# Designing a minibinder for a YdhG-like domain

The target, a YdhG-like domain-containing protein from Gammaproteobacteria: MQPAVQEKFNSYPEHIRIILMEVRALMLAIIHDNHLGDVEETLKWEEPSYFVKGGSTVRLDWKPKYPEQYFVFFNCKTKLVDTFKELYSDTLEFRGNRAIVLHVNDPFPQSALRHCLELSLKYKAIRHLPLLGV

The starting design, an 82-residue minibinder: MERREAAKELIAYLEENRDSAPADVLYYMASAYLLNGGDEETKEFIRRRIASFPLLDEAIEILRRRFPHLSREEILRILFGI

Co-folded model of the target and the binder:
Amino acid sequence: MQPAVQEKFNSYPEHIRIILMEVRALMLAIIHDNHLGDVEETLKWEEPSYFVKGGSTVRLDWKPKYPEQYFVFFNCKTKLVDTFKELYSDTLEFRGNRAIVLHVNDPFPQSALRHCLELSLKYKAIRHLPLLGV
Amino acid sequence: MERREAAKELIAYLEENRDSAPADVLYYMASAYLLNGGDEETKEFIRRRIASFPLLDEAIEILRRRFPHLSREEILRILFGI
Repeated sequence: MQPAVQEKFNSYPEHIRIILMEVRALMLAIIHDNHLGDVEETLKWEEPSYFVKGGSTVRLDWKPKYPEQYFVFFNCKTKLVDTFKELYSDTLEFRGNRAIVLHVNDPFPQSALRHCLELSLKYKAIRHLPLLGV
Repeated sequence: MERREAAKELIAYLEENRDSAPADVLYYMASAYLLNGGDEETKEFIRRRIASFPLLDEAIEILRRRFPHLSREEILRILFGI
């Protein structure tokens, strides 16, 4: 983990750090299992950011203003969140066309979140398909 | 062996394997659980997260390579008291 990203993770409350580390681990597992190559893990706009060649950037954060929520951000110029809304409007909560909003005290939405992350990490190969090939 | 000392031994092996994302997350969770002696809210939060941790079985298999005599249930009991 790059030192700046490590420092950012260390700045979160401990329970938030654990949750965001789980999201990170899920992304790294998707990248490994699908052979998506090397991850670029950086800090962008004070947010841990994840990119692979052939994908679209995923960002993670927690804000003190919303202490019981955490966020997974996607590029708003893609059709990612619009596609997620078609698939998961009854399972996931969204903010605009750029974020999945998650709640600290809710169970981790493993299946839905894994699928959304996978679509972003594979985006360039699937962006031409109706509903990203789903 | 005392459960706390057994937990430290498992955590040390996870630390050696933190280049694996499953082991890295389990290391964080187990370390946080061990260090929060009087904070039951944090411990209960960690117990709840372990139940939903999507890479748990992969992390447990890493431990079982070094500790093949421990079952999944024994590992979870040692690390998290469950």

The site centres on a helical stretch of the target, where nonpolar Ile18, Ile19, Met21, Ala25, Leu26, Leu28 and Ala29 mingle with charged Glu22 and Arg24, beside a loop bearing Phe108. The binder covers it with helix 2, helix 3 and the loop that follows. Every structure and binding outcome here is computed, and none has been measured. Each design applies one or more swaps to the incumbent, the best design so far, and is compared with it.

## Helix 2 and its neighbours

The first design puts isoleucine in place of binder Val25, lysine in place of Arg48 and threonine in place of Phe53. Val25 rests on target Ala25, Phe53 grazes target Glu22, and Arg48 has no lasting partner. The design is predicted to bind more weakly, and the starting sequence stays. No reliable binding arrangement emerges. Crowding at position 25 or the lost aromatic ring could be responsible, but the swaps cannot be separated.

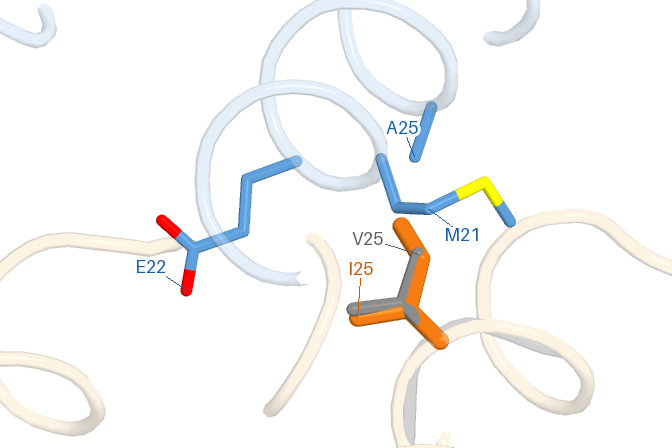
Isoleucine in place of Val25, overlaid on the earlier pose near target Met21, Glu22 and Ala25, with the old side chain gray, the new one orange and target residues blue. Dashes in these pictures mark polar contacts in a single prediction; some don't hold up in repeat predictions, and the text doesn't count them.

Next come glutamate in place of binder Tyr28 and leucine in place of Ile46. Tyr28 hydrogen-bonds to target Gln6 and lies against Met21, while Ile46 contacts target Ile18. The modelled interface improves, and both swaps are kept. The binder shifts: Glu28 forms a salt bridge with target Arg17 while still touching Met21, Leu46 only brushes Ile18, and binder Asp24 loses its salt bridge to target Arg24. Glutamate plausibly suits this spot because its methylenes can meet methionine while its carboxylate reaches arginine, although the leucine may also contribute.

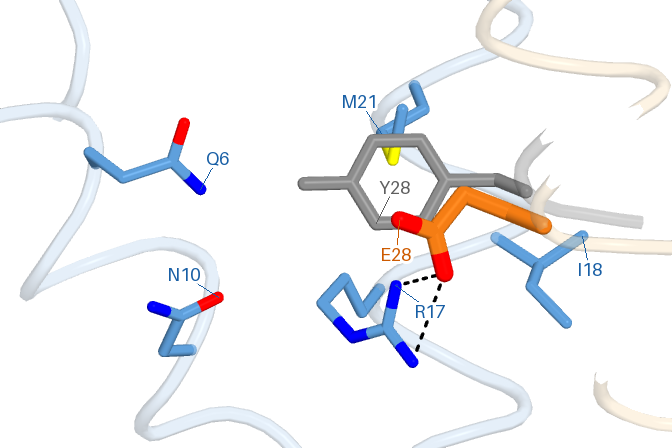
Glutamate in place of Tyr28, with target Gln6, Arg17, Ile18 and Met21.

A single swap follows, alanine in place of binder Asp24, which now only skims target Met21. This is predicted to stabilize the complex greatly, and the design becomes the incumbent. Ala24 touches Met21 just as lightly, so the contacts do not explain the gain. Possibly an unpaired carboxylate is costly beside a nonpolar surface, or alanine's preference for helices steadies the binder.

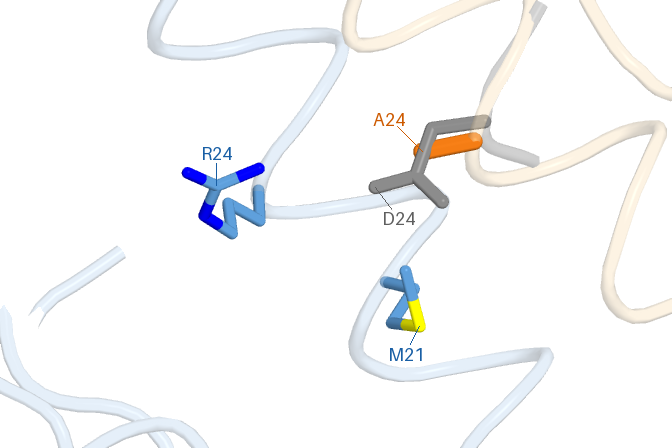
Alanine in place of Asp24, with target Met21 and Arg24.

## The nonpolar patches and target Glu22

Another design has lysine in place of binder Phe45 and arginine in place of Leu55. Phe45 covers target His15 and Ile19, and Leu55 covers target Ala25 and Ala29. It comes out far behind in the prediction, with no dependable placement on the target. Both swaps bring charge onto largely nonpolar patches, where shedding water is probably expensive, and either could account for the loss.

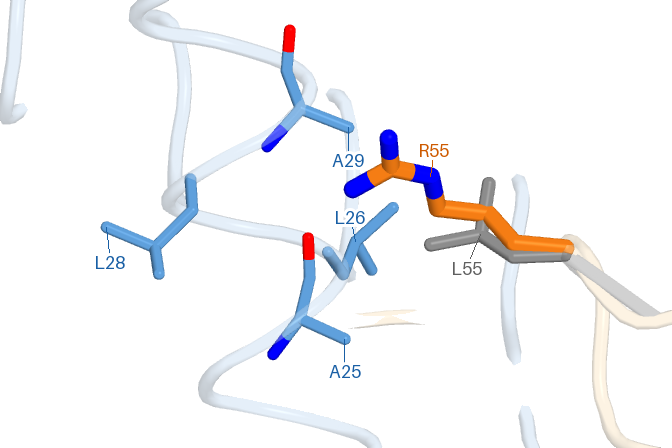
Arginine in place of Leu55, overlaid on the earlier pose near target Ala25, Leu26, Leu28 and Ala29.

Binder Met29 lies against target Ile18 and Glu22. With glutamate in place of Met29, the design is predicted to bind much more weakly and is set aside. Its docking becomes uncertain. A carboxylate here would face both a hydrocarbon side chain and a like charge, a likely double penalty.

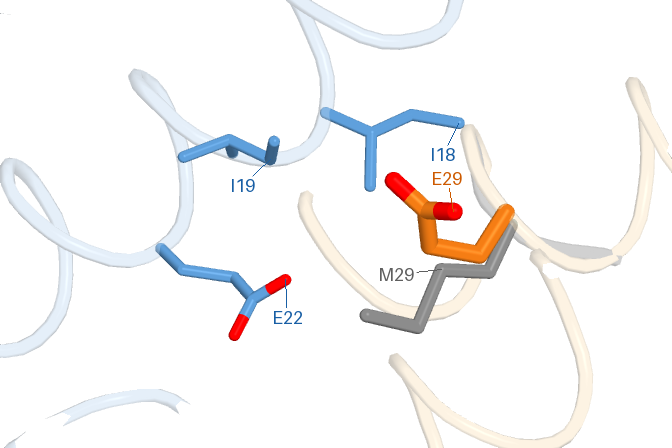
Glutamate in place of Met29, overlaid on the earlier pose near target Ile18, Ile19 and Glu22.

Leucine in place of binder Ala21 is then paired with alanine in place of Val25. Ala21 sits against target Ala25, and Val25, since the shift, against target Met21 and Glu22. The modelled interface deteriorates sharply, leaving no well-defined complex. Adding bulk at one position while removing it a turn later may spoil the fit between the helices.

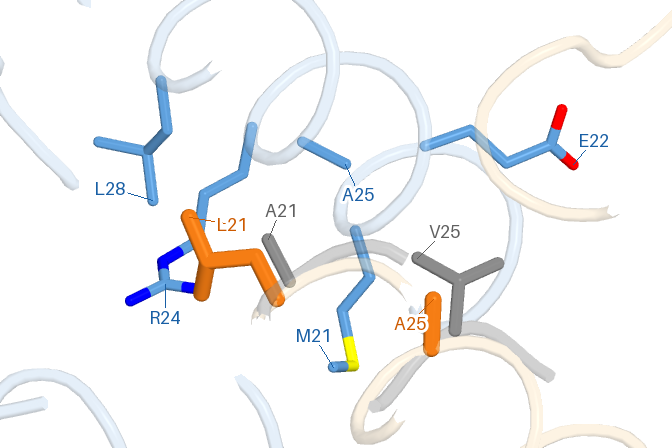
Leucine in place of Ala21 and alanine in place of Val25, overlaid on the earlier pose near target Met21, Glu22, Ala25 and Leu28.

The next design carries phenylalanine in place of binder Val25 and aspartate in place of Glu28. Both old residues touch target Met21; Val25 also meets Glu22, and Glu28 pairs with Arg17. The swaps are predicted to destabilize the complex severely and are dropped. No trustworthy pose is found. The ring may be too large for valine's space, and aspartate may keep the charge but lack the reach.

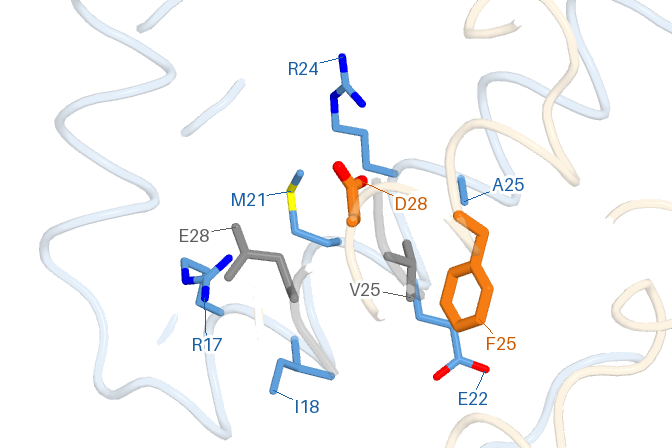
Phenylalanine in place of Val25 and aspartate in place of Glu28, with target Arg17, Met21, Glu22 and Ala25.

In the loop, binder Phe53 leans on target Glu22. Leucine in place of Phe53, tested alone, falls far behind the incumbent in the prediction. Leu53 merely grazes target Ala25, and the binder moves. Its Ala21 leaves target Ala25 for His32, while its Val25 leaves target Met21 and Glu22 for Ala25 and Leu28. The broad ring apparently helps hold the binder in register, which a smaller nonpolar group fails to do.

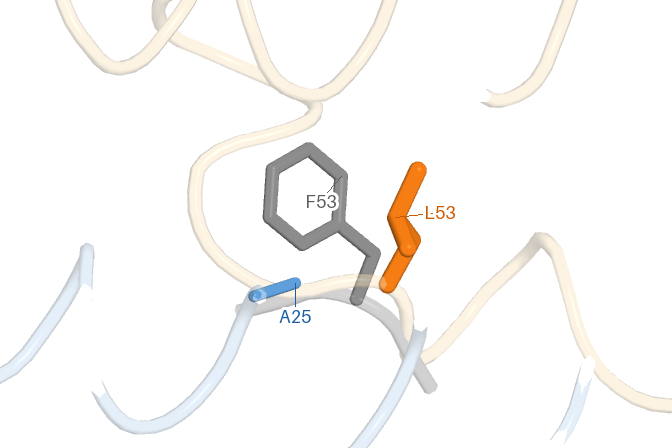
Leucine in place of Phe53 beside target Ala25, with the old binder overlaid on the new pose.

Leucine in place of Phe53 is also combined with leucine in place of binder Met29, the residue spanning target Ile18 and Glu22. Predicted binding is much weaker, and the model cannot place the binder with assurance. Since the swap at position 53 is damaging by itself, this says little about leucine at 29.

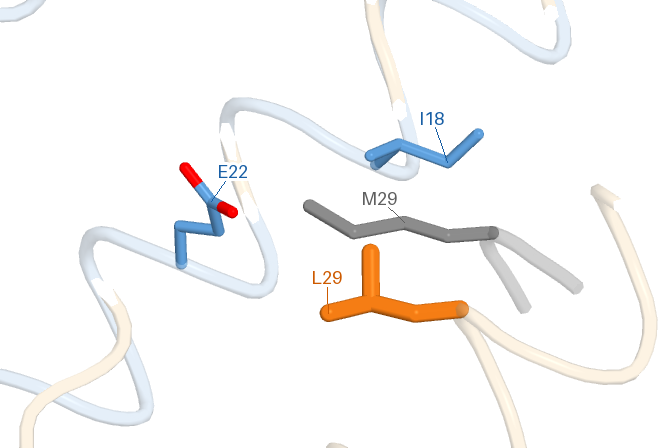
Leucine in place of Met29, with target Ile18 and Glu22.

Tyrosine in place of binder Met29 then changes only that contact with target Ile18 and Glu22. The design comes out far behind in the prediction, without a credible docked structure, and the incumbent stands. Together with the glutamate result, this suggests a space that suits a slender, flexible, uncharged side chain.

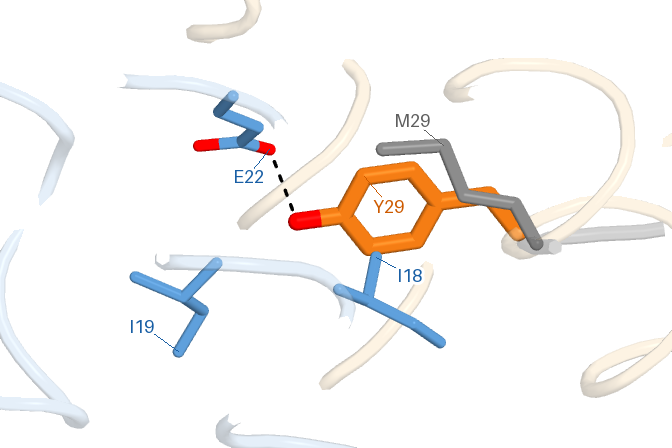
Tyrosine in place of Met29, with target Ile18, Ile19 and Glu22.

## Along the target helix toward Asp33

Proline in place of binder Ala21 comes with arginine in place of Glu58, on helix 4. Ala21 contacts target Ala25, whereas Glu58 has no steady partner. The design is predicted to bind more tightly and takes over as the incumbent. Pro21 touches target Leu28 as well as Ala25, and Arg58 forms a salt bridge with target Asp33. Proline is often tolerated at the start of a helix and adds compact nonpolar surface, while the charge reversal complements an acidic neighbour. Either or both may supply the gain.

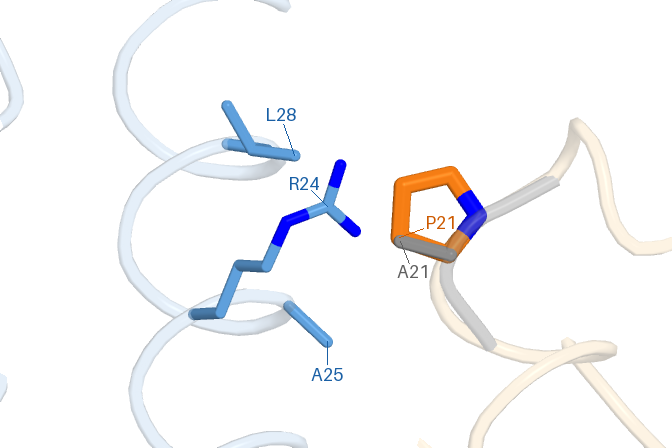
Proline in place of Ala21, with target Arg24, Ala25 and Leu28.

The following design has alanine in place of binder Pro22, which makes no consistent contact, and alanine in place of Val25, which meets target Met21 and Glu22. The modelled interface deteriorates greatly. Position 22 stays clear of the target, but the binder slides, bringing its new Ala25 against the target's Ala25. Binder Pro21 moves from target Ala25 to His32, Glu28 loses target Arg17, and Met29 loses target Glu22. Valine may be needed to fix the register, though removing the proline could also matter.

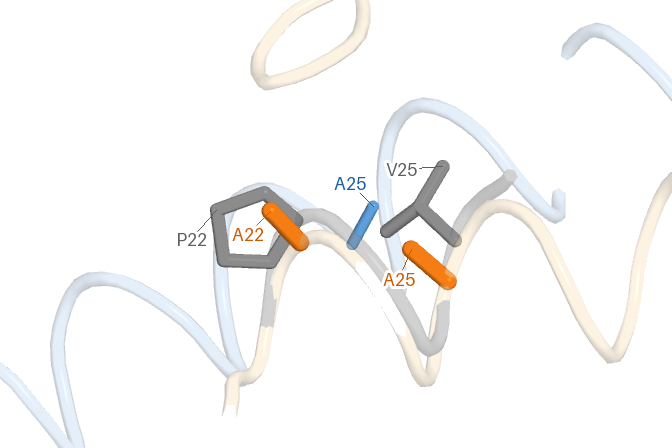
Alanine in place of Val25 and Pro22, shown with target Ala25 and the old binder overlaid on the new pose.

Three swaps arrive together: tyrosine in place of binder Val25, leucine in place of Arg49 and serine in place of Leu55. On the target, Val25 touches Met21 and Glu22, Arg49 lies on Ile19 and pairs with Glu22, and Leu55 covers Ala25 and Ala29. Binding is predicted to be far weaker, with no settled pose. Crowding, a lost charge partner and lost nonpolar cover are all plausible causes.

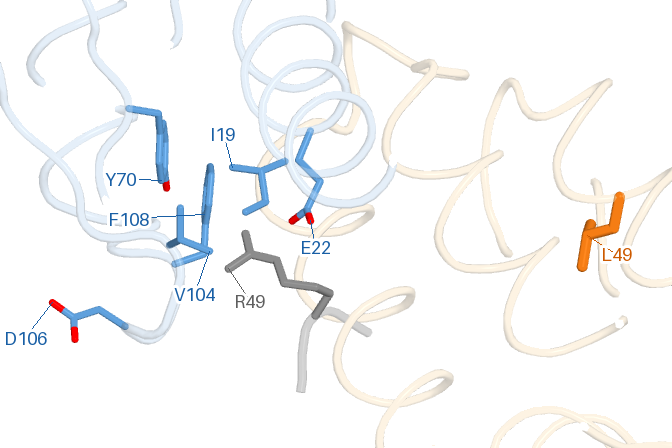
Leucine in place of Arg49, overlaid on the earlier pose near target Ile19, Glu22 and Phe108.

## The rim and the Phe108 loop

Glycine in place of binder Ala30 and methionine in place of Ile82 alter positions with no persistent target contact. The prediction is essentially unchanged, so the incumbent is retained. Neither new residue engages the target, which fits the lack of effect.

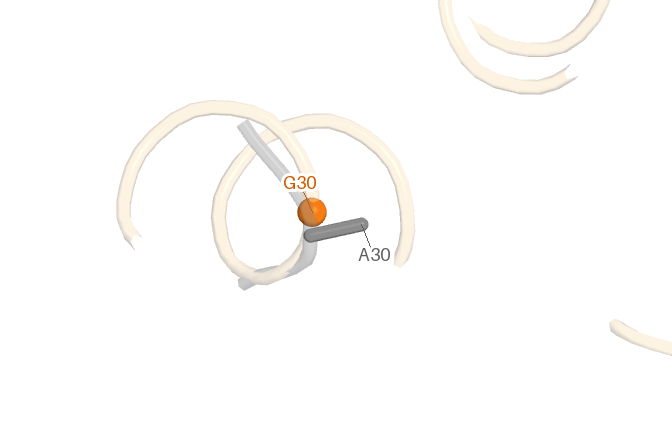
Glycine in place of Ala30, with no target residue close enough to draw.

Another design puts tyrosine in place of binder Glu28, valine in place of Leu46 and phenylalanine in place of Ser52. On the target, Glu28 engages Arg17 and Met21, Leu46 brushes Ile18, and Ser52 touches Phe108. The combination is predicted to destabilize the complex markedly and is discarded. Tyr28 keeps Met21 but loses the salt bridge, and Val46 still brushes Ile18. Phe52 meets target Pro107 and makes a backbone hydrogen bond to Gln110, while binder Phe53 loses target Glu22. The new contacts seem not to repay those given up.

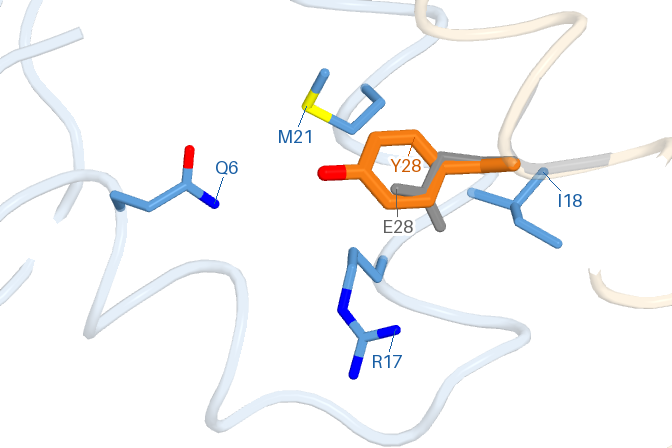
Tyrosine in place of Glu28, with target Gln6, Arg17, Ile18 and Met21.

Asparagine in place of binder Arg49, phenylalanine in place of Pro54 and lysine in place of Arg58 are tried together. The arginines pair with target Glu22 and Asp33 respectively, and Pro54 nestles against target Phe108 and Gln110. This design trails by a wide margin in the prediction and has no reliable pose. Lysine preserves its position's charge, so the shorter, neutral asparagine and the bulkier loop residue are likelier culprits, though none is isolated.

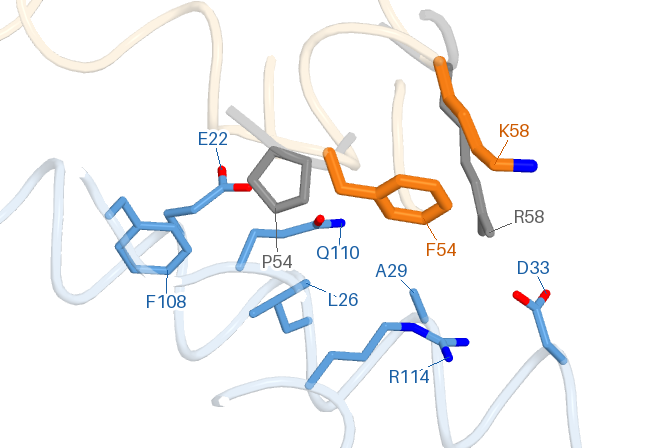
Phenylalanine in place of Pro54 and lysine in place of Arg58, overlaid on the earlier pose near target Leu26, Asp33, Phe108 and Gln110.

Lysine in place of binder Leu35 and proline in place of Gly37 accompany valine in place of Leu46. Of the old residues, only Leu46 reaches the target, lightly, at Ile18. The design comes out ahead in the prediction, and all three swaps are kept. None of the new residues holds a steady target contact, so the interface offers no explanation. A more soluble surface or a stiffer loop might help the binder's own fold.

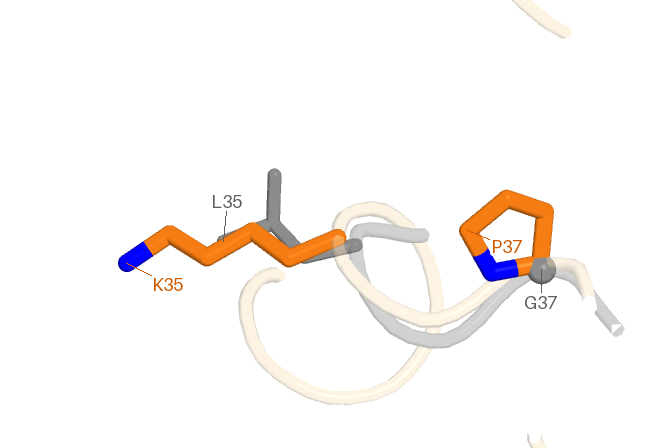
Lysine in place of Leu35 and proline in place of Gly37, with no target residue close enough to draw.

## What the target wants

That last design is the best overall. It has a confidently modelled interface and is predicted to bind far more tightly than the start, carrying the new residues Pro21, Ala24, Glu28, Lys35, Pro37, Val46 and Arg58.

Its sequence: MERREAAKELIAYLEENRDSPPAAVLYEMASAYLKNPGDEETKEFVRRRIASFPLLDRAIEILRRRFPHLSREEILRILFGI

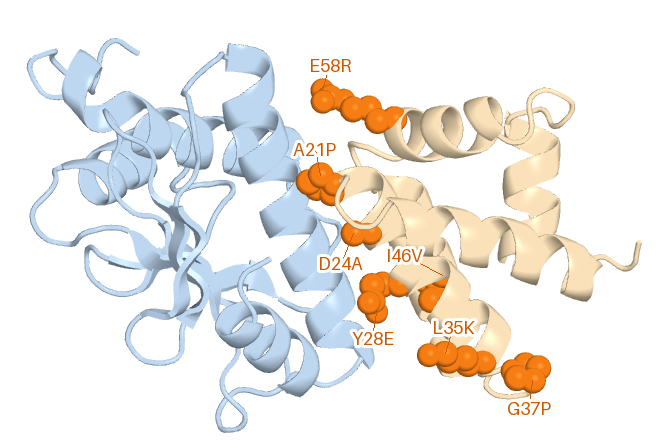
The whole final complex, with the target pale blue, the binder pale orange and side chains that differ from the start as orange spheres.

The predictions favor closely fitted nonpolar side chains along the target helix. Binder Phe45 covers target His15, Ile18 and Ile19; flexible Met29 spans Ile18 and Glu22; and Val25 meets Met21 and Glu22. Further along, binder Pro21 and Leu55 cover target Ala25, Leu28 and Ala29. Small residues serve at the edges, with binder Ala32 on target Glu14 and Pro54 on Phe108 and Gln110.

Around this core, the favored designs offer long, complementary charges: binder Glu28 to target Arg17, Arg49 to Glu22, and Arg58 to Asp33. They also have alanine rather than aspartate at binder position 24, and they keep Phe53, although it is not among the final design's main contacts.

The clearest things to avoid, from single swaps, are glutamate or tyrosine at binder position 29 and leucine at 53. With less certainty, because the swaps came in groups, the predictions also disfavor resizing Val25, putting charged or polar residues at 45 or 55, enlarging Pro54, and giving up the salt bridges.